# Mutating a minibinder against a Poribacteria sigma-70 region 2 protein

The target was the RNA polymerase sigma-70 region 2 domain-containing protein from Poribacteria bacterium.

Target sequence: MTDDQRRDAELVRCILCGDETAFDALYKRHKSRLYGFIVNKIDDRRDAEELTNDTFLKAEEHLHTLQEPEKVLNWMFSIASQLIAGWHRRHKNPVRRKVTPTFTRLKVKPRRLLLSIRLPRNTQ

Starting minibinder: SLPNSELVRRLMNPAIPPAEGRAIFDELTRRLESGKLDFGEDFSAKRAMIKFAKRMEAKAAAQ

In silico complex, binder last:
Amino acid sequence: MTDDQRRDAELVRCILCGDETAFDALYKRHKSRLYGFIVNKIDDRRDAEELTNDTFLKAEEHLHTLQEPEKVLNWMFSIASQLIAGWHRRHKNPVRRKVTPTFTRLKVKPRRLLLSIRLPRNTQ
Amino acid sequence: SLPNSELVRRLMNPAIPPAEGRAIFDELTRRLESGKLDFGEDFSAKRAMIKFAKRMEAKAAAQ
């Protein structure tokens, strides 16, 4: 086990205990490497930034399922690969001639998905 | 008005009063729409908003 893997394993254990500083540290350690991997495969810098961040969000959501914390980076590459495949499916089968509602006429994924984070209907 | 980083810090507080959290969520949404906040540049804001929304969904479901 390398020193980097040992440090990653420590961060993973801290994240599972709710340590937000550990999540930030893991993100800062690996974001550039994951971004480089993703941007080389989808050739769209804005979407690559979003998929990089989505990789970390998916990883945080499913982190409790990771059996070997020292392998978290390789595991995140597999998550990124799944997201890349999804991105290609959406762009390989272009949404019908763009004859649908206005917000779907763009080829690239519009930022409105990021703005669709919604609160429950509860008021105020 | 408060900088994005301070709004994010407050929104990440799991004990934030729901009305305050909702006001911060709405303000960050306005900043996204106006270009004063970009999730690609401010991942912590995206994460904070998602986590707050999930807390509110869980609270609503418990009612």
């Amino acid at each position: 086990m390398t020193d980097d893997q040992r440090r990653d394993a420590e961060l993973v254990r801290c994240i599972l205990c709710g340590d937000e500083t550990a999540f930030d540290a893991l993100y800062k350690r690996h974001k550039s490497r994951l971004y480089g991997f993703i941007v080389n495969k989808i050739d769209d810098r804005r979407d690559a930034e979003e998929l990089t961040n989505d990789t970390f969000l998916k990883a945080e959501e499913h982190l409790h399922t990771l059996q070997e914390p020292e392998k978290v980076l390789n595991w995140m590459f597999s998550i990124a690969s799944q997201l890349i495949a999804g991105w290609h499916r959406r762009h390989k089968n272009p949404v019908r001639r763009k004859v649908t509602p206005t917000f779907t006429r763009l080829k690239v994924k519009p930022r409105r998905l990021l703005l669709s984070i919604r609160l429950p209907r509860n008021t105020q | 008005s408060l900088p994005n980083s301070e709004l994010v810090r407050r929104l990440m507080n799991p004990a934030i009063p729901p009305a305050e959290g909702r006001a911060i969520f709405d303000e960050l949404t306005r900043r996204l729409e106006s270009g004063k906040l970009d999730f690609g540049e401010d991942f912590s804001a995206k994460r904070a908003m998602i986590k707050f929304a999930k807390r509110m969904e869980a609270k609503a479901a418990a009612q």

All structures here were computed rather than measured, as was every verdict on whether a mutation strengthened binding, weakened it or left it alone.

## Round 1: Arg22Val

Arg22Val, in the binder's second helix, was predicted to bind about as tightly as the starting design, which remained the reference. The arginine had rested against the target's Leu119 and Gln124, whereas the short valine found no lasting partner. The binder shifted, so that its Phe25 picked up target Leu114 while its Phe52 left target Leu119. Those changes may have roughly balanced out.

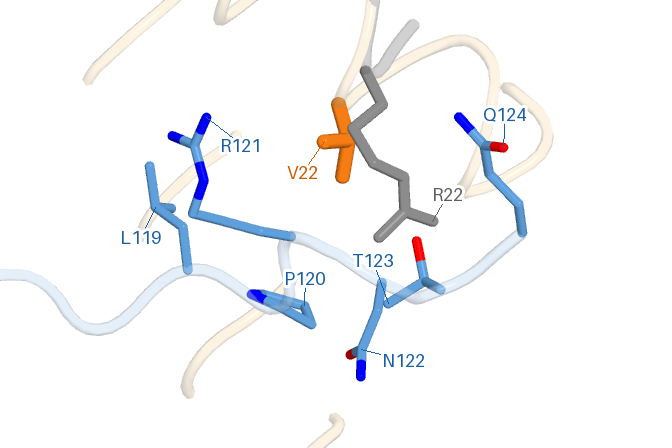
Arg22Val beside the target stretch from Leu119 to Gln124, with the old side chain in gray, the new one in orange and target residues in blue. Dashes in these pictures mark polar contacts in a single prediction; some don't hold up in repeat predictions, and the text doesn't count them.

## Round 2: Arg47Phe

With Arg47Phe in its third helix, the binder was predicted to bind more weakly, and the mutation was dropped. Arg47 had formed salt bridges with the target's Glu20 and Glu60 while lying against Phe23 and Leu57. Phenylalanine could in principle suit those hydrophobic neighbors, but it has no charge to offer the glutamates. The variant could not be placed reliably on the target, so blaming the missing charge is an inference.

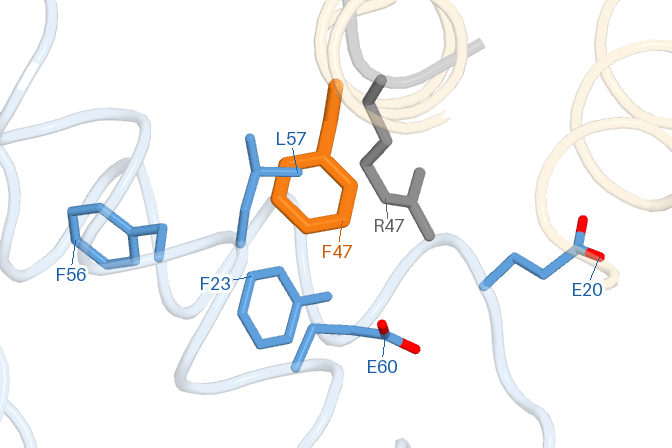
Arg47Phe with target Glu20, Phe23, Phe56, Leu57 and Glu60.

## Round 3: Arg47Glu/Lys51Arg

The pair Arg47Glu/Lys51Arg was predicted to bind much more weakly than the reference. Binder residues 47 and 51 sit a helical turn apart, and both had paired with target Glu60. Arginine preserved the positive charge at 51, but glutamate at 47 would face Glu20 and Glu60 with a charge like their own. Repulsion is a plausible explanation, although no dependable model of the complex emerged and the two mutations were not separated.

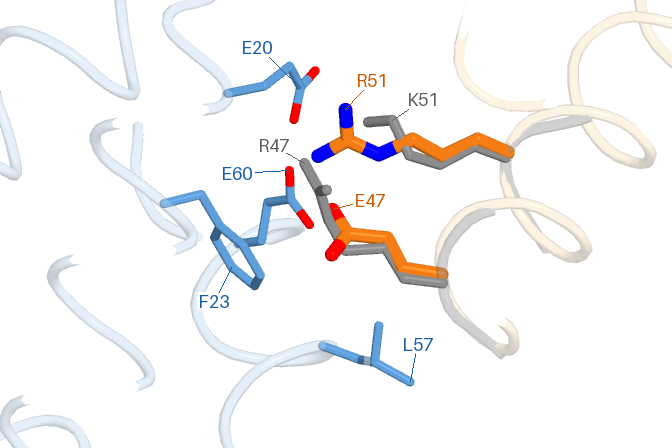
Arg47Glu/Lys51Arg laid onto the reference pose, with target Glu20, Phe23, Leu57 and Glu60.

## Round 4: Lys51Phe

Predicted binding was much weaker with Lys51Phe. The binder's lysine had made a salt bridge to target Glu60, which an uncharged ring cannot reproduce. Where the phenylalanine would sit remained uncertain, but as a lone mutation it showed that position 51 mattered even with Arg47 intact.

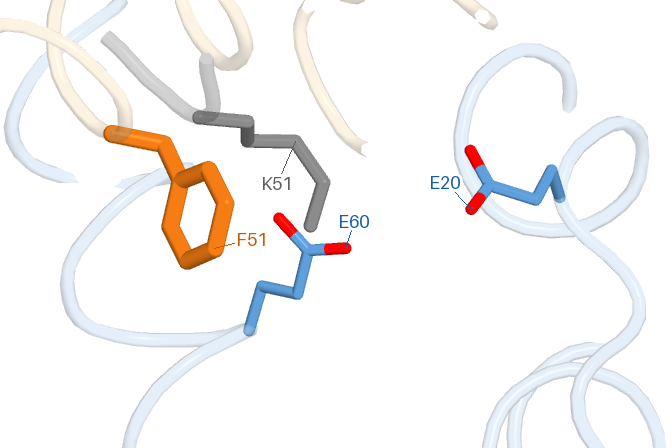
Lys51Phe near target Glu20 and Glu60.

## Round 5: Met12Tyr/Arg47Trp

Met12Tyr/Arg47Trp was predicted to bind far more weakly and was set aside. Met12, in the binder's first helix, had leaned on target Glu20, one of Arg47's salt-bridge partners. Both replacements brought bulky rings to this acidic area, and tryptophan removed the positive charge. The lost charge would fit the earlier results at 47, but without a trustworthy binding geometry or separate variants, the tyrosine's share was unknown.

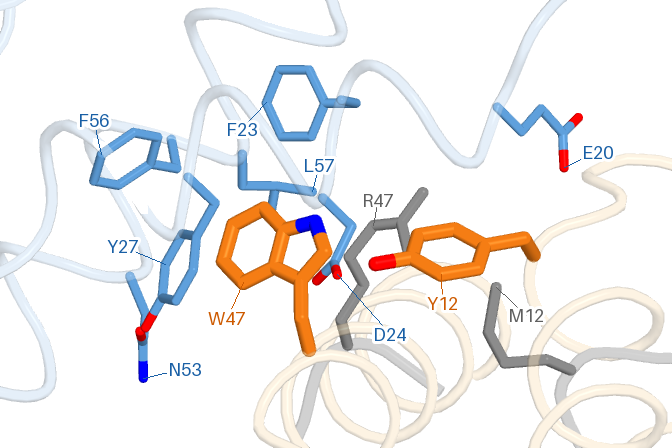
Met12Tyr/Arg47Trp with target residues including Glu20, Phe23, Asp24, Tyr27 and Leu57.

## Round 6: Lys46Tyr/Arg47Lys

The binder carrying Lys46Tyr/Arg47Lys was predicted to bind more weakly, so the reference stood. Its Lys46 had paired with target Asp54 and lain along Leu57, and tyrosine could not keep that salt bridge. Lysine at 47 retained the charge but lacked arginine's reach and broad hydrogen-bonding tip. Either change could have been responsible, and the modelled arrangement was too uncertain to tell.

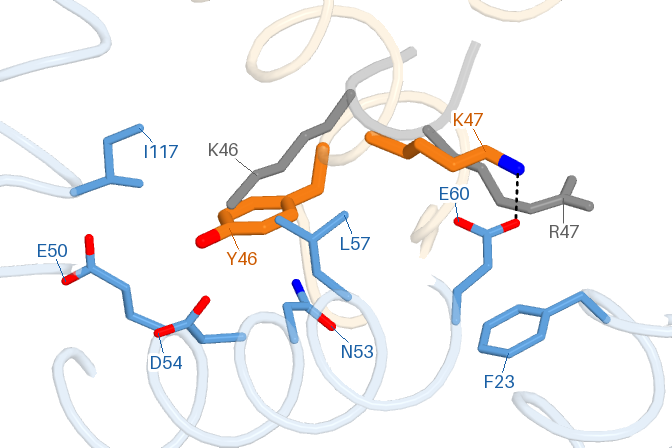
Lys46Tyr/Arg47Lys with target residues including Glu50, Asp54, Leu57 and Glu60.

## Round 7: Arg47Tyr

Arg47Tyr also left the binder predicted to bind more weakly. Tyrosine's hydroxyl can donate a hydrogen bond to a carboxylate, but it apparently made a poor substitute for arginine's salt bridges to target Glu20 and Glu60. As with phenylalanine, the prediction did not settle on a convincing complex.

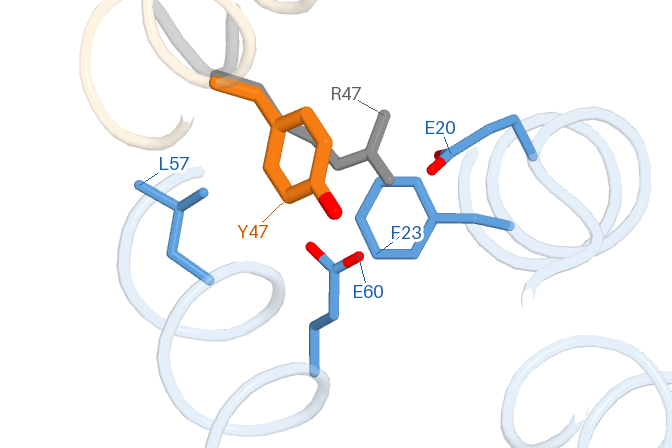
Arg47Tyr laid onto the reference pose, with target Glu20, Phe23, Leu57 and Glu60.

## Round 8: Ala60Phe/Gln63Thr

Ala60Phe/Gln63Thr, near the binder's C-terminus, made no clear difference to predicted binding and was not kept. Ala60 had touched Pro120 in a target loop, and phenylalanine held that contact while extending to Thr123. The binder's terminal Gln63 had only grazed target Asn122, and threonine made no consistent contact. This edge of the interface seemed to have room for a larger side chain without obviously rewarding it.

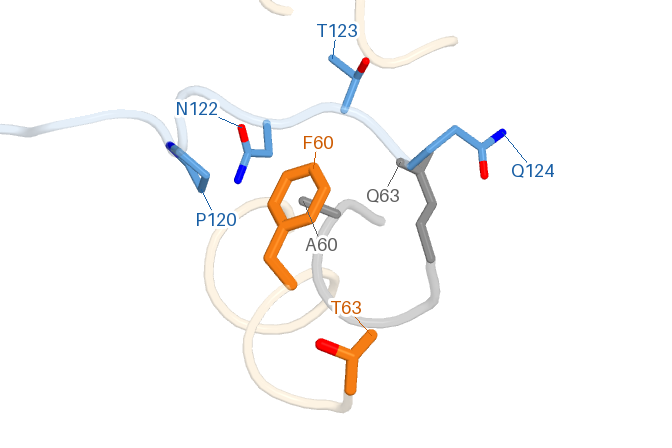
Ala60Phe/Gln63Thr beside target Pro120, Asn122, Thr123 and Gln124.

## Round 9: Phe25Glu/Met56Gly

Weaker binding was predicted for Phe25Glu/Met56Gly. Phe25, in the binder's second helix, had covered the target's Ile117 and Leu119, while Met56 in the third helix had met Pro120. Glutamate is ill suited to such greasy partners, and glycine both removes a side chain and tends to destabilize helices. Either could have loosened the hold on the target loop, though the variant's position on the target was unresolved.

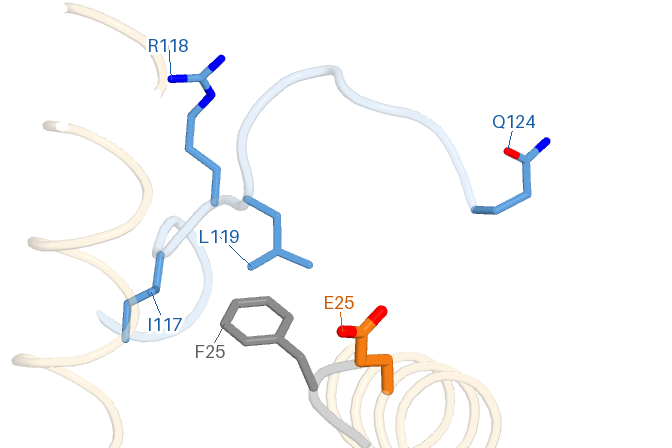
Phe25Glu laid onto the reference pose, with target Ile117, Arg118, Leu119 and Gln124.

## Round 10: Lys51Trp

The Lys51Trp variant was predicted to bind much more weakly. Like phenylalanine, tryptophan gave up the binder's salt bridge from this position to target Glu60, and it yielded no reliable placement. The two results suggested that this acidic spot favors a flexible, positive side chain over a large ring. The starting design was still the reference.

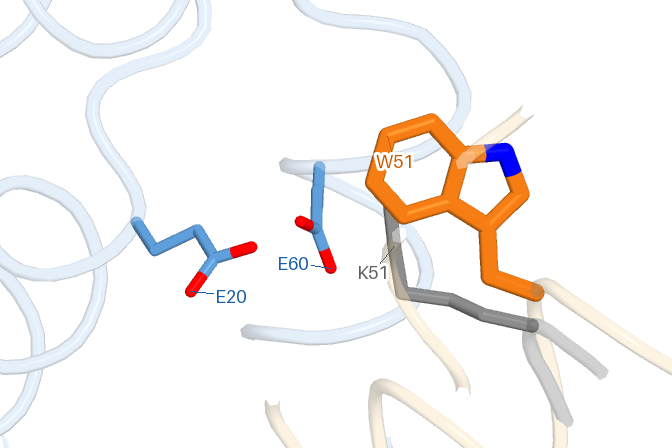
Lys51Trp near target Glu20 and Glu60.

## Round 11: Phe43Tyr/Ile50Lys

Phe43Tyr/Ile50Lys, both in the binder's third helix, was predicted to bind much more tightly and became the new reference. Phe43 had nestled among the target's Phe23, Tyr27, Asn53 and Leu57. Tyrosine kept all of these and added a hydrogen bond to Asp24. Ile50 had touched target Ile117, whereas lysine formed a salt bridge with Glu61.

The binder also repositioned. Its Phe39 moved from target Ile117 onto Tyr35 and Glu49, its Gly35 backbone gained a hydrogen bond to target Arg46, and its Met12 left Glu20. Each mutation supplied a partner for an acidic target residue, a plausible source of the gain, but neither was tested alone.

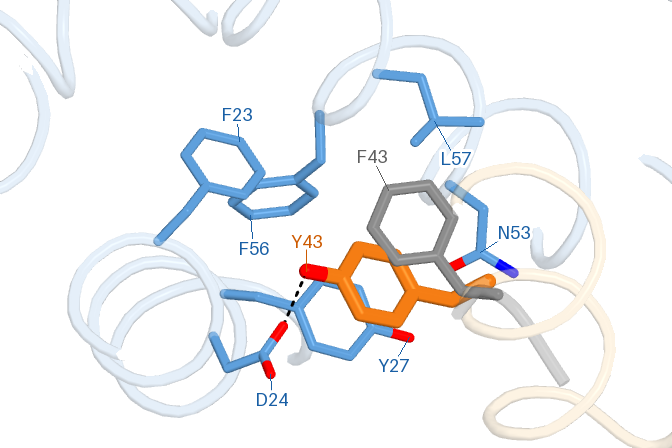
Phe43Tyr among target Phe23, Asp24, Tyr27, Asn53, Phe56 and Leu57.

## Round 12: Phe25Asn/Phe39His

Against the new reference, Phe25Asn/Phe39His was predicted to bind much more weakly. The binder's Phe25 had spanned target Ile117, Arg118 and Leu119, and asparagine made no stable contact with them. Phe39, in the third helix, had fitted against target Tyr35, Glu49, Thr52 and Asn53, with a backbone hydrogen bond to Asn53. Histidine kept only Glu49, to which it hydrogen bonded.

The binder moved as well, parting its Arg22 from target Leu119 and its Gly35 from Arg46. One new polar bond evidently did not make up for so much lost packing, although the cost could not be divided between the mutations.

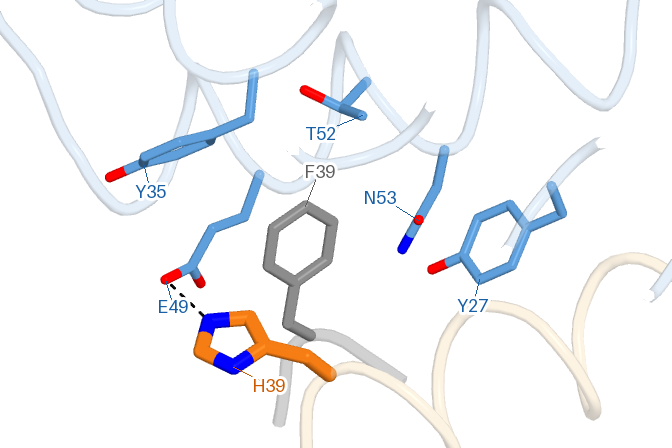
Phe39His with target Tyr27, Tyr35, Glu49, Thr52 and Asn53.

## Round 13: Tyr43Trp

Tyr43Trp was predicted to bind about as well as the reference, so tyrosine stayed. Tryptophan retained the contacts with target Phe23, Tyr27, Asn53 and Leu57 and reached Phe56, but lost the hydrogen bond to Asp24. Elsewhere, binder Glu33 met target Leu113, and Arg47 no longer lay against Glu60. Extra aromatic packing may have offset the missing bond, which suggested that this site accepts more than one kind of ring.

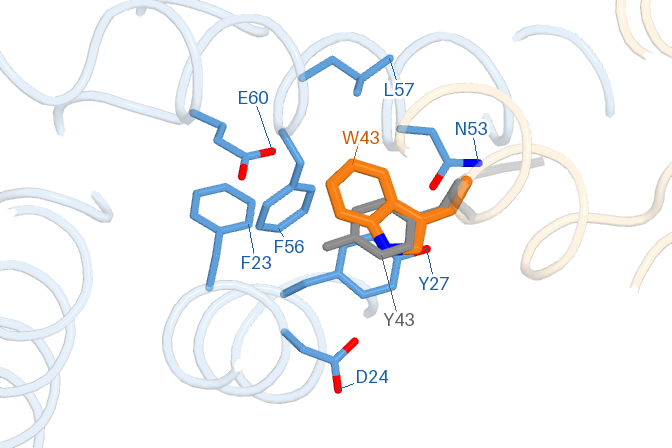
Tyr43Trp with target residues including Phe23, Asp24, Tyr27, Phe56 and Leu57.

## Round 14: Leu32Val/Glu57Ile

Predicted binding was essentially unchanged by Leu32Val/Glu57Ile, and neither mutation was carried forward. Valine in the binder's second helix touched target Leu113 just as leucine had. In the third helix, isoleucine took over glutamate's contact with target Pro120. These loop contacts seemed to need only some nonpolar surface, which even glutamate's carbon stem can provide.

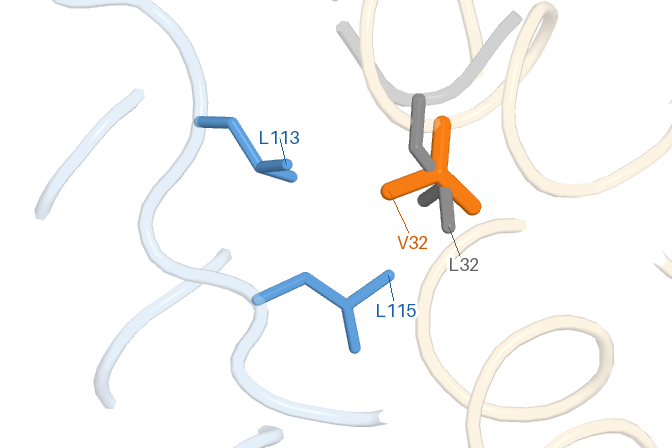
Leu32Val beside target Leu113 and Leu115.

## Round 15: Arg47Ser/Glu57Met

Arg47Ser/Glu57Met was predicted to bind far more weakly. In this reference, the binder's Arg47 formed salt bridges with target Asp24 and Glu60 and lay against Leu57. Serine merely brushed Leu57 and Glu60, while methionine at 57 preserved the contact with Pro120.

Binder Leu32 and Leu37 gained backbone hydrogen bonds with target Arg111, but the bonds from Tyr43 to Asp24 and from Gly35 to Arg46 disappeared, as did Phe25's contact with Arg118. Losing the arginine was the likelier cause, given the earlier results at 47 and the tolerance of isoleucine at 57, though serine was not tried alone.

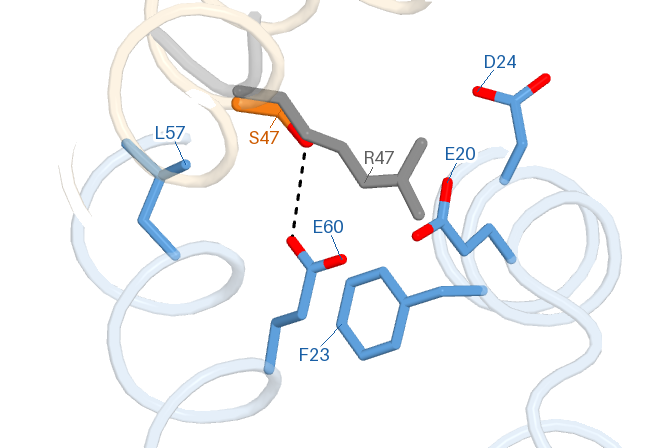
Arg47Ser with target Glu20, Phe23, Asp24, Leu57 and Glu60.

## Round 16: Asp42Ser

With Asp42Ser in the third helix, the binder was predicted to bind more tightly, and this design became the reference. Asp42 had hydrogen bonded to target Asn53, but it also held a negative charge close to target Glu50. The neutral serine only skimmed Asn53, and the binder's Lys46 now formed a salt bridge with Glu50. Binder Glu33 also gained target Leu113, while Gly35 lost its bond to Arg46 and Tyr43 slipped off Leu57. Relieving the repulsion, and perhaps freeing Lys46 to engage Glu50, appeared to outweigh these losses.

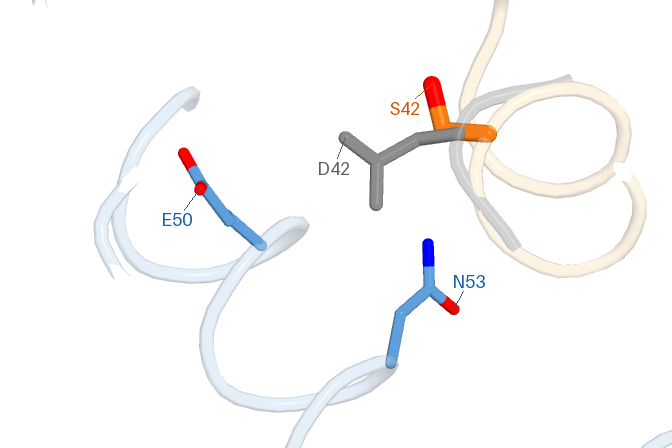
Asp42Ser near target Glu50 and Asn53.

## The resulting design

The best design overall carried Asp42Ser/Phe43Tyr/Ile50Lys. It was predicted to bind much more tightly than the starting minibinder, with a confidently modelled interface.

Final sequence: SLPNSELVRRLMNPAIPPAEGRAIFDELTRRLESGKLDFGESYSAKRAMKKFAKRMEAKAAAQ

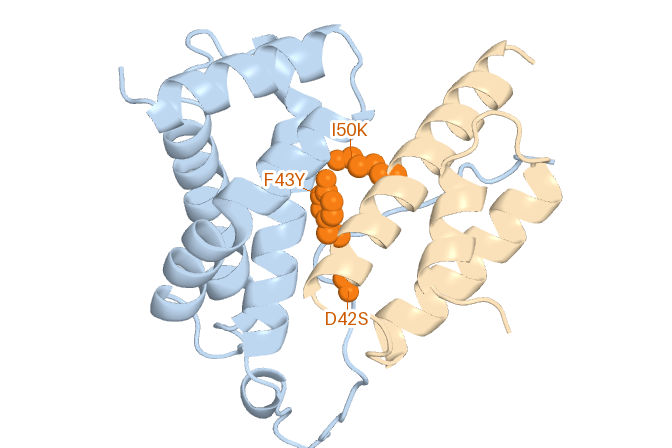
The whole final complex, with the target in pale blue, the binder in pale orange and the side chains that differ from the start as orange spheres.

## What this target wants from a binder

The predictions favored long, positive side chains along the binder's third helix, facing the target's acidic helices. In the final model, Lys46 paired with Glu50 and Asp54, Arg47 with Glu20, Asp24 and Glu60, Lys50 with Glu61, and Lys51 with Glu20 and Glu60. The evidence was most direct at 47 and 51, where single aromatic replacements weakened predicted binding. At 42, beside target Glu50, small and neutral was preferred to acidic.

Aromatic rings supplied much of the packing. Position 43 accepted tyrosine or tryptophan against target Phe23 and Tyr27, with tyrosine also reaching Asp24. Binder Phe39 against target Tyr35, and Phe25 against Ile117 and Leu119, looked worth preserving, although they were only changed in pairs of mutations. Binder positions 22, 32, 57, 60 and 63, along the target's loop, tolerated the substitutions tried.

The computed results argued against placing negative charge opposite the target's carboxylates, trading the salt bridges at 47 and 51 for bulk, or making the hydrophobic anchors at 25 and 39 polar.